# Substitutions in a minibinder against a Collybiopsis confluens lectin

A lone tryptophan, set in a loop beside a glycine and a pair of glutamines, is the only aromatic residue in this site on a lectin from Collybiopsis confluens. The binder is a helical miniprotein of 67 residues. Nothing here is measured in a lab: the structures are predicted, and each effect is judged from the modelled interface.

Target sequence, possibly one domain of the lectin: MNKSGFSGKYHIQNIQSGYFLHADKNIHSGDTLTTTPAPTTFDESYAFYIETVSGSLATFTSLNKTLVAGVGRGPIVQNAPIVWEWGQQLFQIISLAPGKGVYNIRMTSVDFYWYDNTAAGQPYRAVLLREGKNQNSDQTNWYITPVS

Starting binder: DDITDDEEEVFLLLAEKIKTPFFKRAAKKYKTTKDKRYLADLFRDLQRAANGNPDFRKEFRKILKSV

Binder helix 1 lies against target S54–L57 and R106–S109, while helices 3 and 4 meet target E85–L90. Substitutions always refer to the binder. Each mutant is built on the baseline, the best design so far, and compared with it.

## 1. I3V/E7H

I3V/E7H comes out behind the starting design in the prediction and has no reliable pose. In the baseline, loop residue I3 rests on target S109. E7, in helix 1, forms a salt bridge with target R106 and hydrogen bonds to S109. Histidine lacks the negative charge, a likely cost, although the two substitutions cannot be separated.

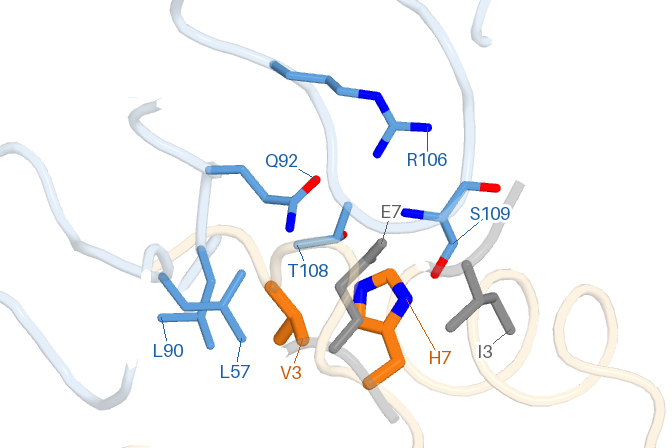
E7H and I3V overlaid on the earlier pose near target R106, T108 and S109, with old side chains gray, new ones orange and target residues blue. These views use one predicted model apiece and draw its polar contacts as dashes; the text follows the consensus of the predictions, so the two can differ.

## 2. I3L/T4R

The prediction puts I3L/T4R behind, with its placement uncertain. Both positions lie in the N-terminal loop, where I3 touches target S109 and T4 hydrogen bonds to target Q92. Arginine may be too long for that spot, or unwelcome near target R106.

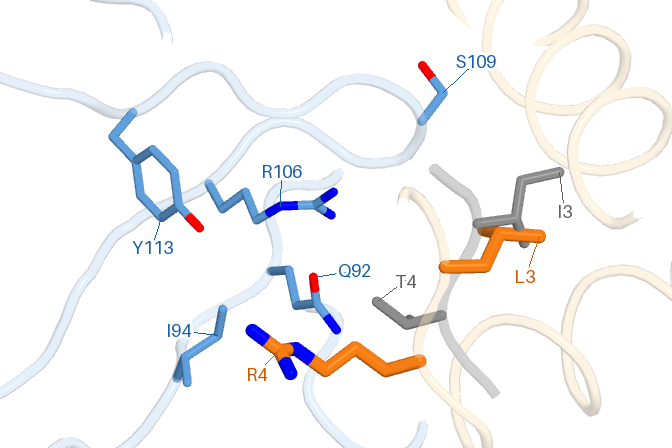
T4R and I3L near target Q92, R106 and S109.

## 3. D6V/E7T

D6V/E7T also falls behind, and no dependable complex emerges. Helix 1 gives up D6, which hydrogen bonds to target S56, and E7, the partner of target R106. Neither replacement is charged, and both are β-branched, a shape that tends to weaken helices.

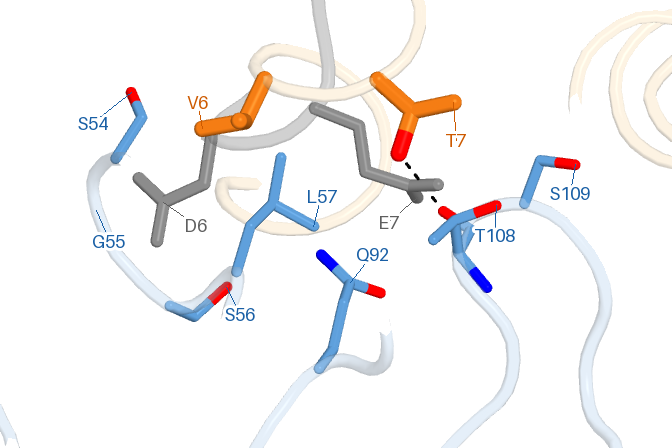
E7T and D6V near target S56, L57, T108 and S109.

## 4. A50E/V67I

With A50E/V67I the design comes out behind and cannot be placed with confidence. A50, in helix 3, sits against target G87, while the terminal V67 only grazes target S54. A glutamate may not fit so close to the target's backbone.

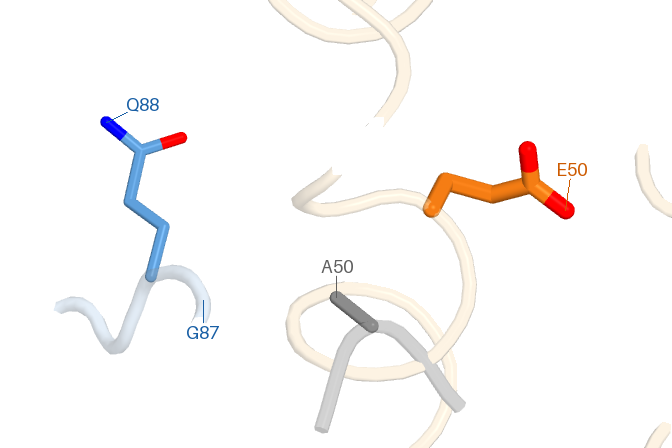
A50E beside target G87 and Q88.

## 5. D6E/N51I

D6E/N51I comes out far ahead in the prediction. In helix 1, E6 keeps the hydrogen bonds to target S56, and its longer side chain also meets G55. In helix 3, I51 gives up the asparagine's hydrogen bonds to target E85 and G87, but still lies against both and adds G72. Glycines leave backbone exposed, which a nonpolar side chain may cover well.

Elsewhere, V67 settles against target V53, D2 loses its hydrogen bond to target R106, and T4 leaves target Q92. The gain belongs to the pair, and both enter the baseline.

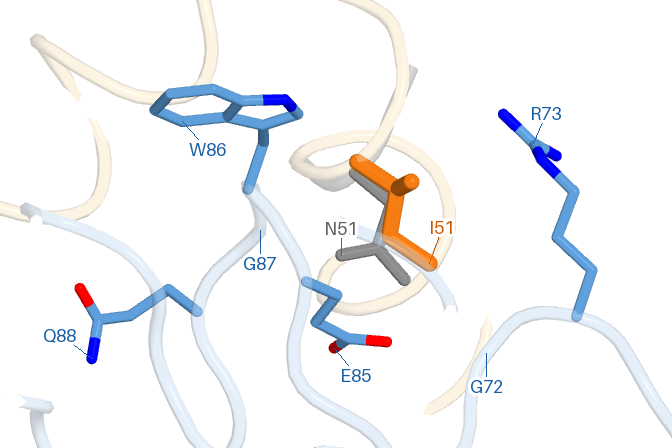
N51I among target G72, E85, W86 and G87.

## 6. R57N/L64V

R57N/L64V lands far behind the new baseline, without a credible pose. Both substitutions shorten helix 4 side chains. R57 lies along target W86 and hydrogen bonds to its backbone, and L64 covers target V53, Q88 and L90. The replacements may simply fall short of these partners.

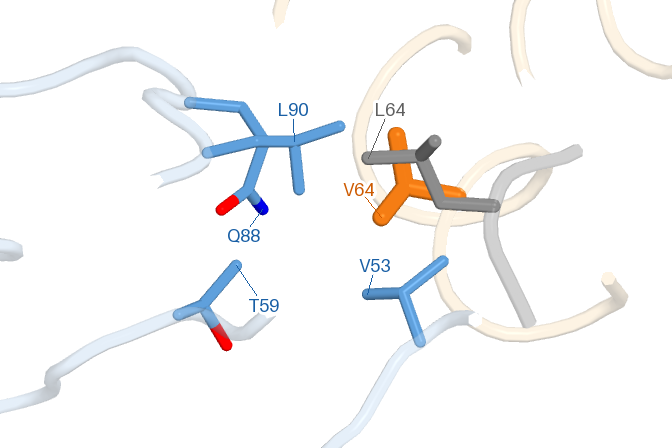
L64V facing target V53, Q88 and L90.

## 7. G52D/L64M

G52D/L64M moves ahead in the prediction. G52, in helix 3, only brushes target R73, whereas D52 forms a salt bridge with it. M64 stays on target Q88 and L90 but lets go of V53, and I51 loses contact with target G87. The new charge pair is the likeliest source of the gain, though it is not tested alone. Both substitutions are carried forward.

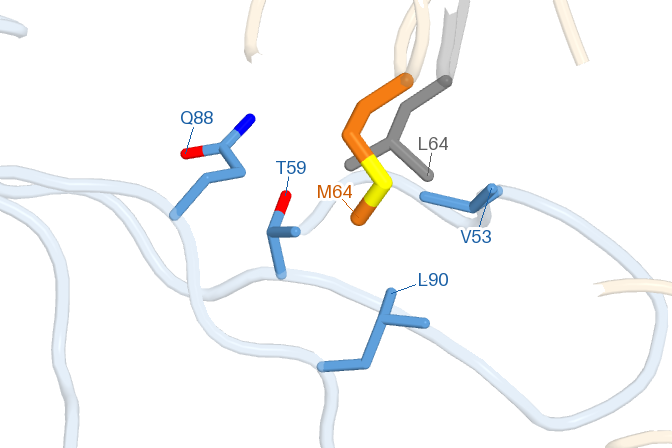
L64M facing target V53, Q88 and L90.

## 8. Q47L/A50G

The prediction leaves Q47L/A50G far behind, with no settled pose. Q47, in helix 3, lies against target Q89 and hydrogen bonds to the backbone of L90, a bond leucine's side chain cannot make. Glycine removes the methyl group that meets target G87 and may also loosen the helix.

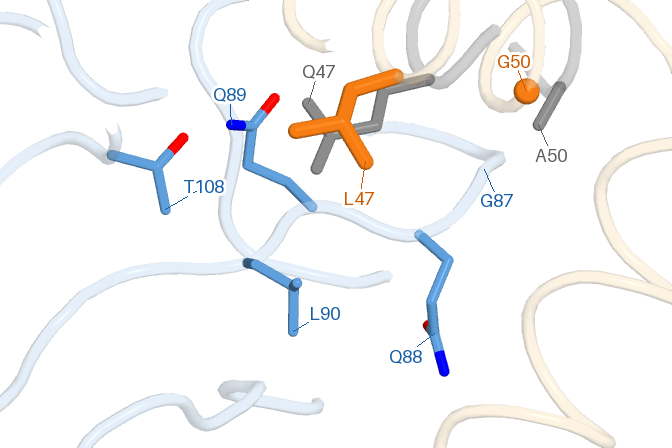
Q47L and A50G overlaid on the earlier pose near target G87, Q89 and L90.

## 9. A40D/A50V

A40D/A50V comes out far behind, and its docking is unreliable. In helix 3, A40 makes only glancing contact with target S109, and A50 rests on target G87. An added charge at the first position or a branched side chain at the second could disturb the fit.

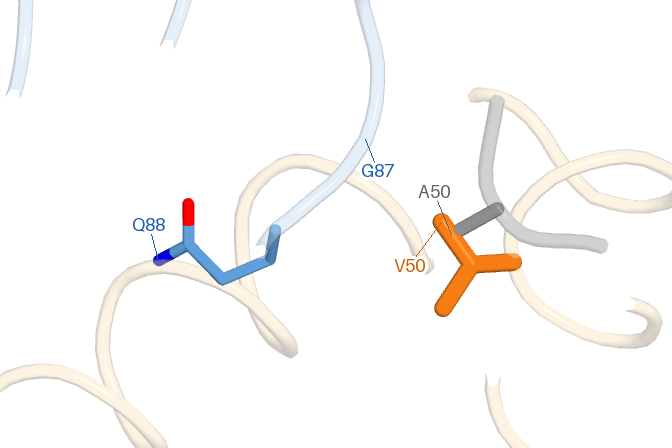
A50V overlaid on the earlier pose beside target G87 and Q88.

## 10. D2T/F60K

D2T/F60K drops far behind and yields no trustworthy complex. Loop residue D2 only skims target R106 and S109, while F60, in helix 4, lies against target Q88. Replacing that flat ring with a flexible, charged chain seems the larger disruption.

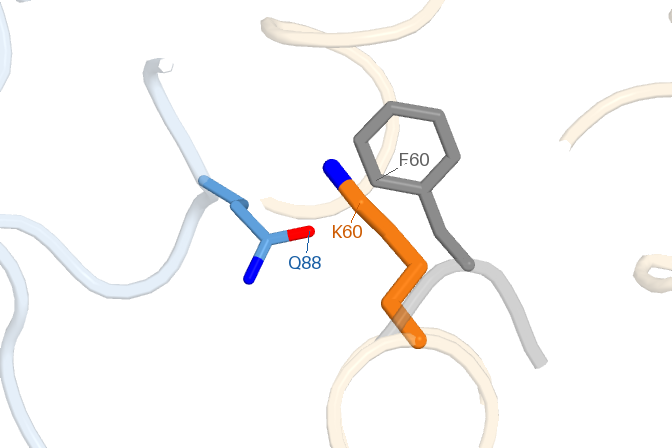
F60K beside target Q88.

## 11. R48H/A50L

For R48H/A50L the prediction is far behind the baseline, and the pose is unresolved. R48 extends from helix 3 along target R73 and hydrogen bonds to the backbone of G74. Histidine has less reach, and leucine adds bulk where A50 meets target G87. Either could be responsible.

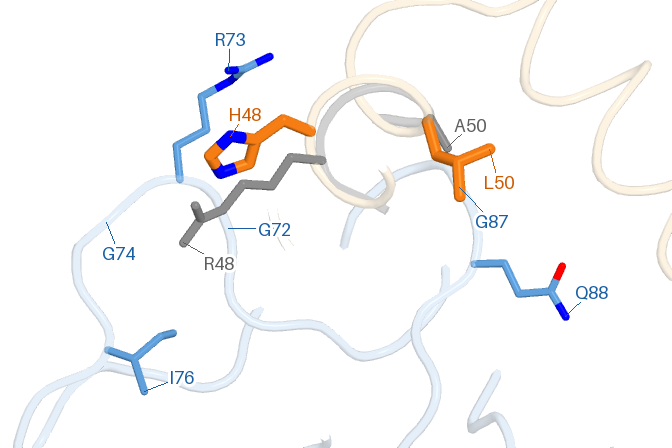
R48H and A50L near target R73, G74 and G87.

## 12. F60Y/R61A

F60Y/R61A finishes far behind, with no convincing placement. In the baseline, both helix 4 residues contact target Q88, and R61 also hydrogen bonds to the backbone of target T66 and G87. Alanine removes nearly all of that side chain, while tyrosine keeps the ring but adds a hydroxyl that needs room.

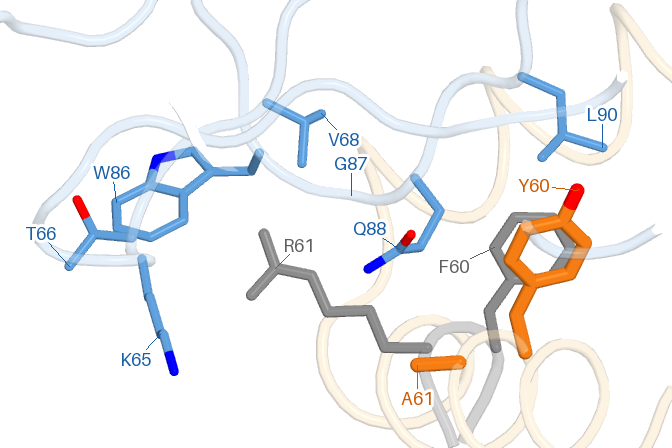
R61A and F60Y near target T66, G87 and Q88.

## 13. I3V/E9R

I3V/E9R comes out ahead in the prediction. V3 rests on target S109, which I3 only grazes in this baseline. E9, in helix 1, has no lasting target contact, but the longer R9 hydrogen bonds to target S54. Both are kept. Since valine is acceptable here, E7H becomes the likelier cause of the first mutant's setback.

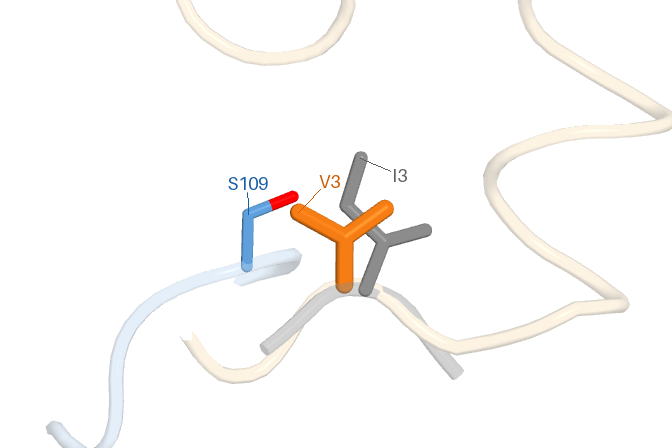
I3V beside target S109.

## 14. A15L/R61K

The prediction places A15L/R61K ahead, and it becomes the baseline. Position 15, in helix 1, has no consistent target contact before or after. K61 stays against target Q88 but lacks the arginine's backbone hydrogen bonds, here to W86 and G87.

Other contacts shift. F11 meets target T108, R37 hydrogen bonds to the backbone of target S109, and R57 gains contact with target G87 while losing its bond to W86. E6 leaves target L57, and M64 leaves target Q88. These mixed changes do not clearly explain the gain.

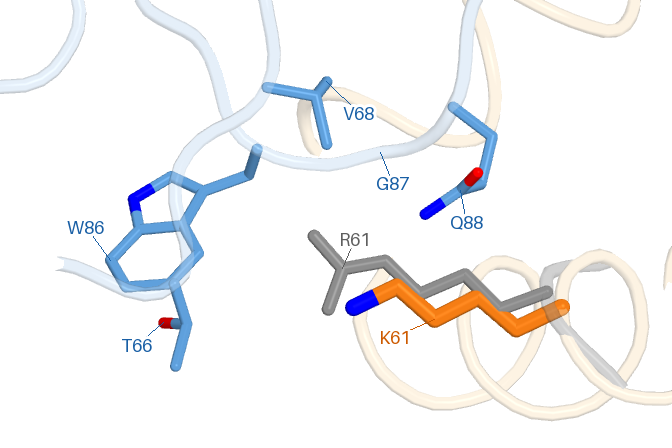
R61K near target W86, G87 and Q88.

## 15. D2E/I51T

D2E/I51T comes out about level, so the baseline stays. D2 rests on target S109 and V110, whereas E2 makes a backbone-to-backbone hydrogen bond with S109. T51 trades the isoleucine's contacts with target G72 and E85 for contact with W86 and a hydrogen bond to its backbone.

M64 regains target Q88, but E7 leaves target L57, R37 and R48 lose their backbone hydrogen bonds, and R48 sits near the like charge of target R73. Gains and losses may cancel.

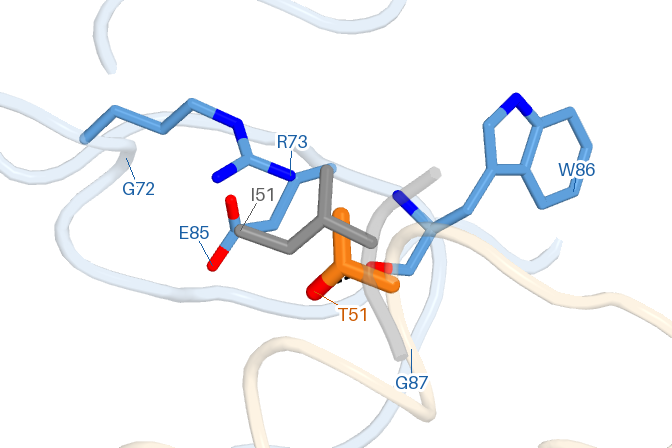
I51T among target G72, E85 and W86.

## 16. Q47V/A50K

Q47V/A50K trails far behind in the prediction and has no dependable pose. Valine cannot reproduce the hydrogen bond from Q47 to the backbone of target L90. Lysine puts a long, charged chain where A50 now lightly touches target W86 and G87. Larger and smaller residues at 50 have all accompanied setbacks, so alanine may offer both compactness and helix stability.

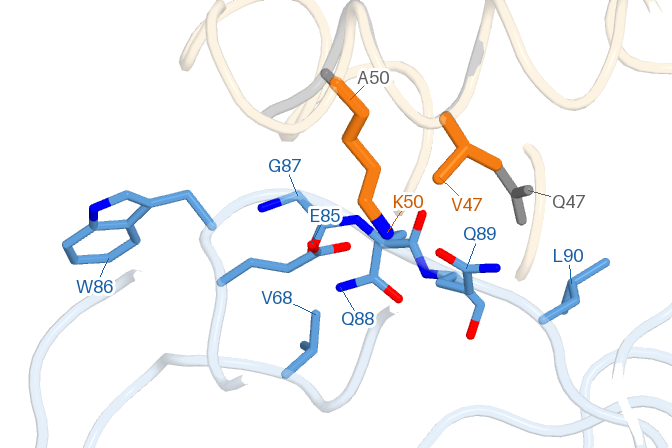
Q47V and A50K overlaid on the earlier pose near target W86, G87, Q89 and L90.

## 17. E7K/F43N

With E7K/F43N the design falls far behind, and its position on the target is uncertain. Lysine reverses the charge that pairs E7 with target R106, which probably turns attraction into repulsion. In helix 3, asparagine removes the ring that F43 lays on target L90, a natural nonpolar match.

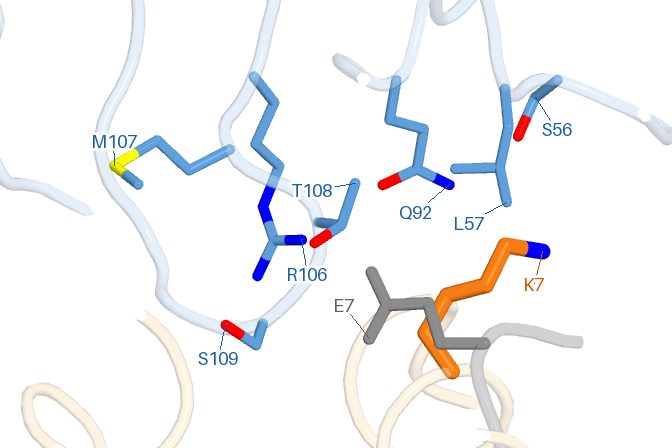
E7K near target L57, R106, T108 and S109.

## 18. R37Y/R57H

R37Y/R57H comes out behind. In helix 3, R37 hydrogen bonds to the backbone of target S109, but Y37 finds no lasting partner. H57 keeps contact with target G87 and adds a hydrogen bond to its backbone, yet leaves W86. M64 regains target Q88. These additions apparently do not make up for what the arginines provide.

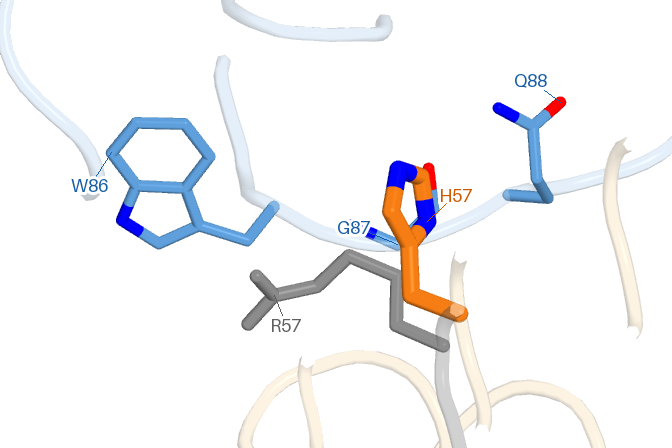
R57H near target W86, G87 and Q88.

## 19. R37L/D52M

The prediction sets R37L/D52M far behind, with no reliable complex. Both helix 3 positions turn nonpolar. Leucine's side chain cannot hydrogen bond to target S109 as R37 does, and methionine cannot replace the salt bridge from D52 to target R73.

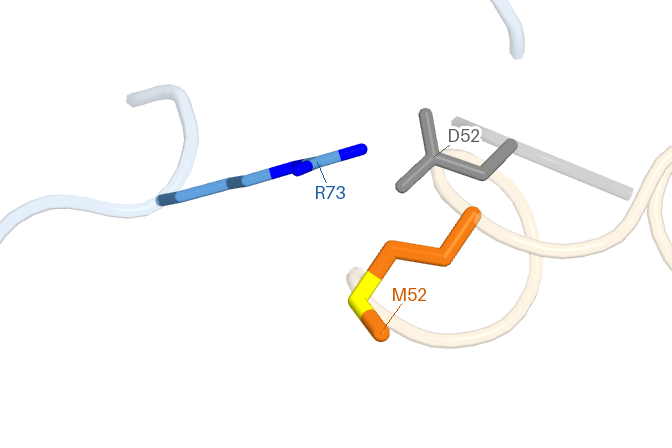
D52M beside target R73.

## The final design

The best design is mutant 14, which carries I3V/D6E/E9R/A15L/N51I/G52D/R61K/L64M. It comes out far ahead of the start in the prediction, with a confidently modelled interface.

Final binder: DDVTDEEERVFLLLLEKIKTPFFKRAAKKYKTTKDKRYLADLFRDLQRAAIDNPDFRKEFKKIMKSV

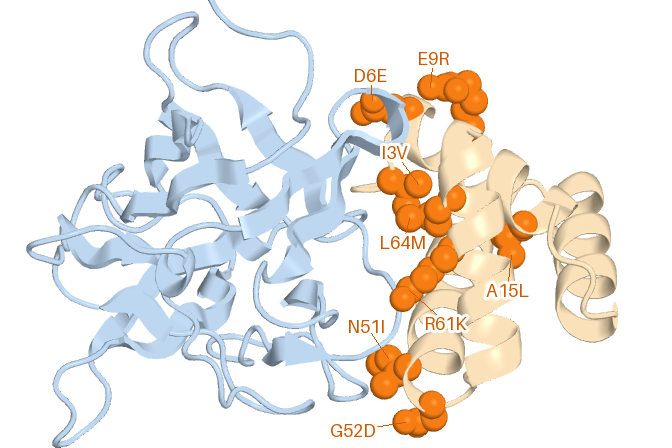
The whole final complex, with the target pale blue, the binder pale orange and side chains that differ from the start shown as orange spheres.

## What this target wants

Every mutant changes a pair of residues, so preferences at single positions are inferences.

In binder helix 1, the predictions favor glutamate at 7 to meet target R106 and S109, an acidic side chain at 6 to hydrogen bond with target S56, and arginine at 9 to reach target S54. V10 and F11 add nonpolar contact with target L57 and T108.

In helix 3, they favor arginine at 37 and 48 and glutamine at 47, which hydrogen bond to the target's backbone at S109, G74 and L90, respectively. They also favor phenylalanine at 43 against target L90, alanine at 50 near target G87, and aspartate at 52 opposite target R73. Isoleucine at 51 covers target G72 and E85, though a mutant with threonine there comes out level.

In helix 4, long or aromatic side chains are favored: R57 along target W86, F60 and K61 against target Q88, and M64 on target V53 and L90, both of which it contacts in the final model.

The predictions argue against removing the acids that face the target's arginines, making 37 or 47 nonpolar, replacing A50 or either phenylalanine at 43 and 60, and cutting 57, 61 or 64 down to short side chains.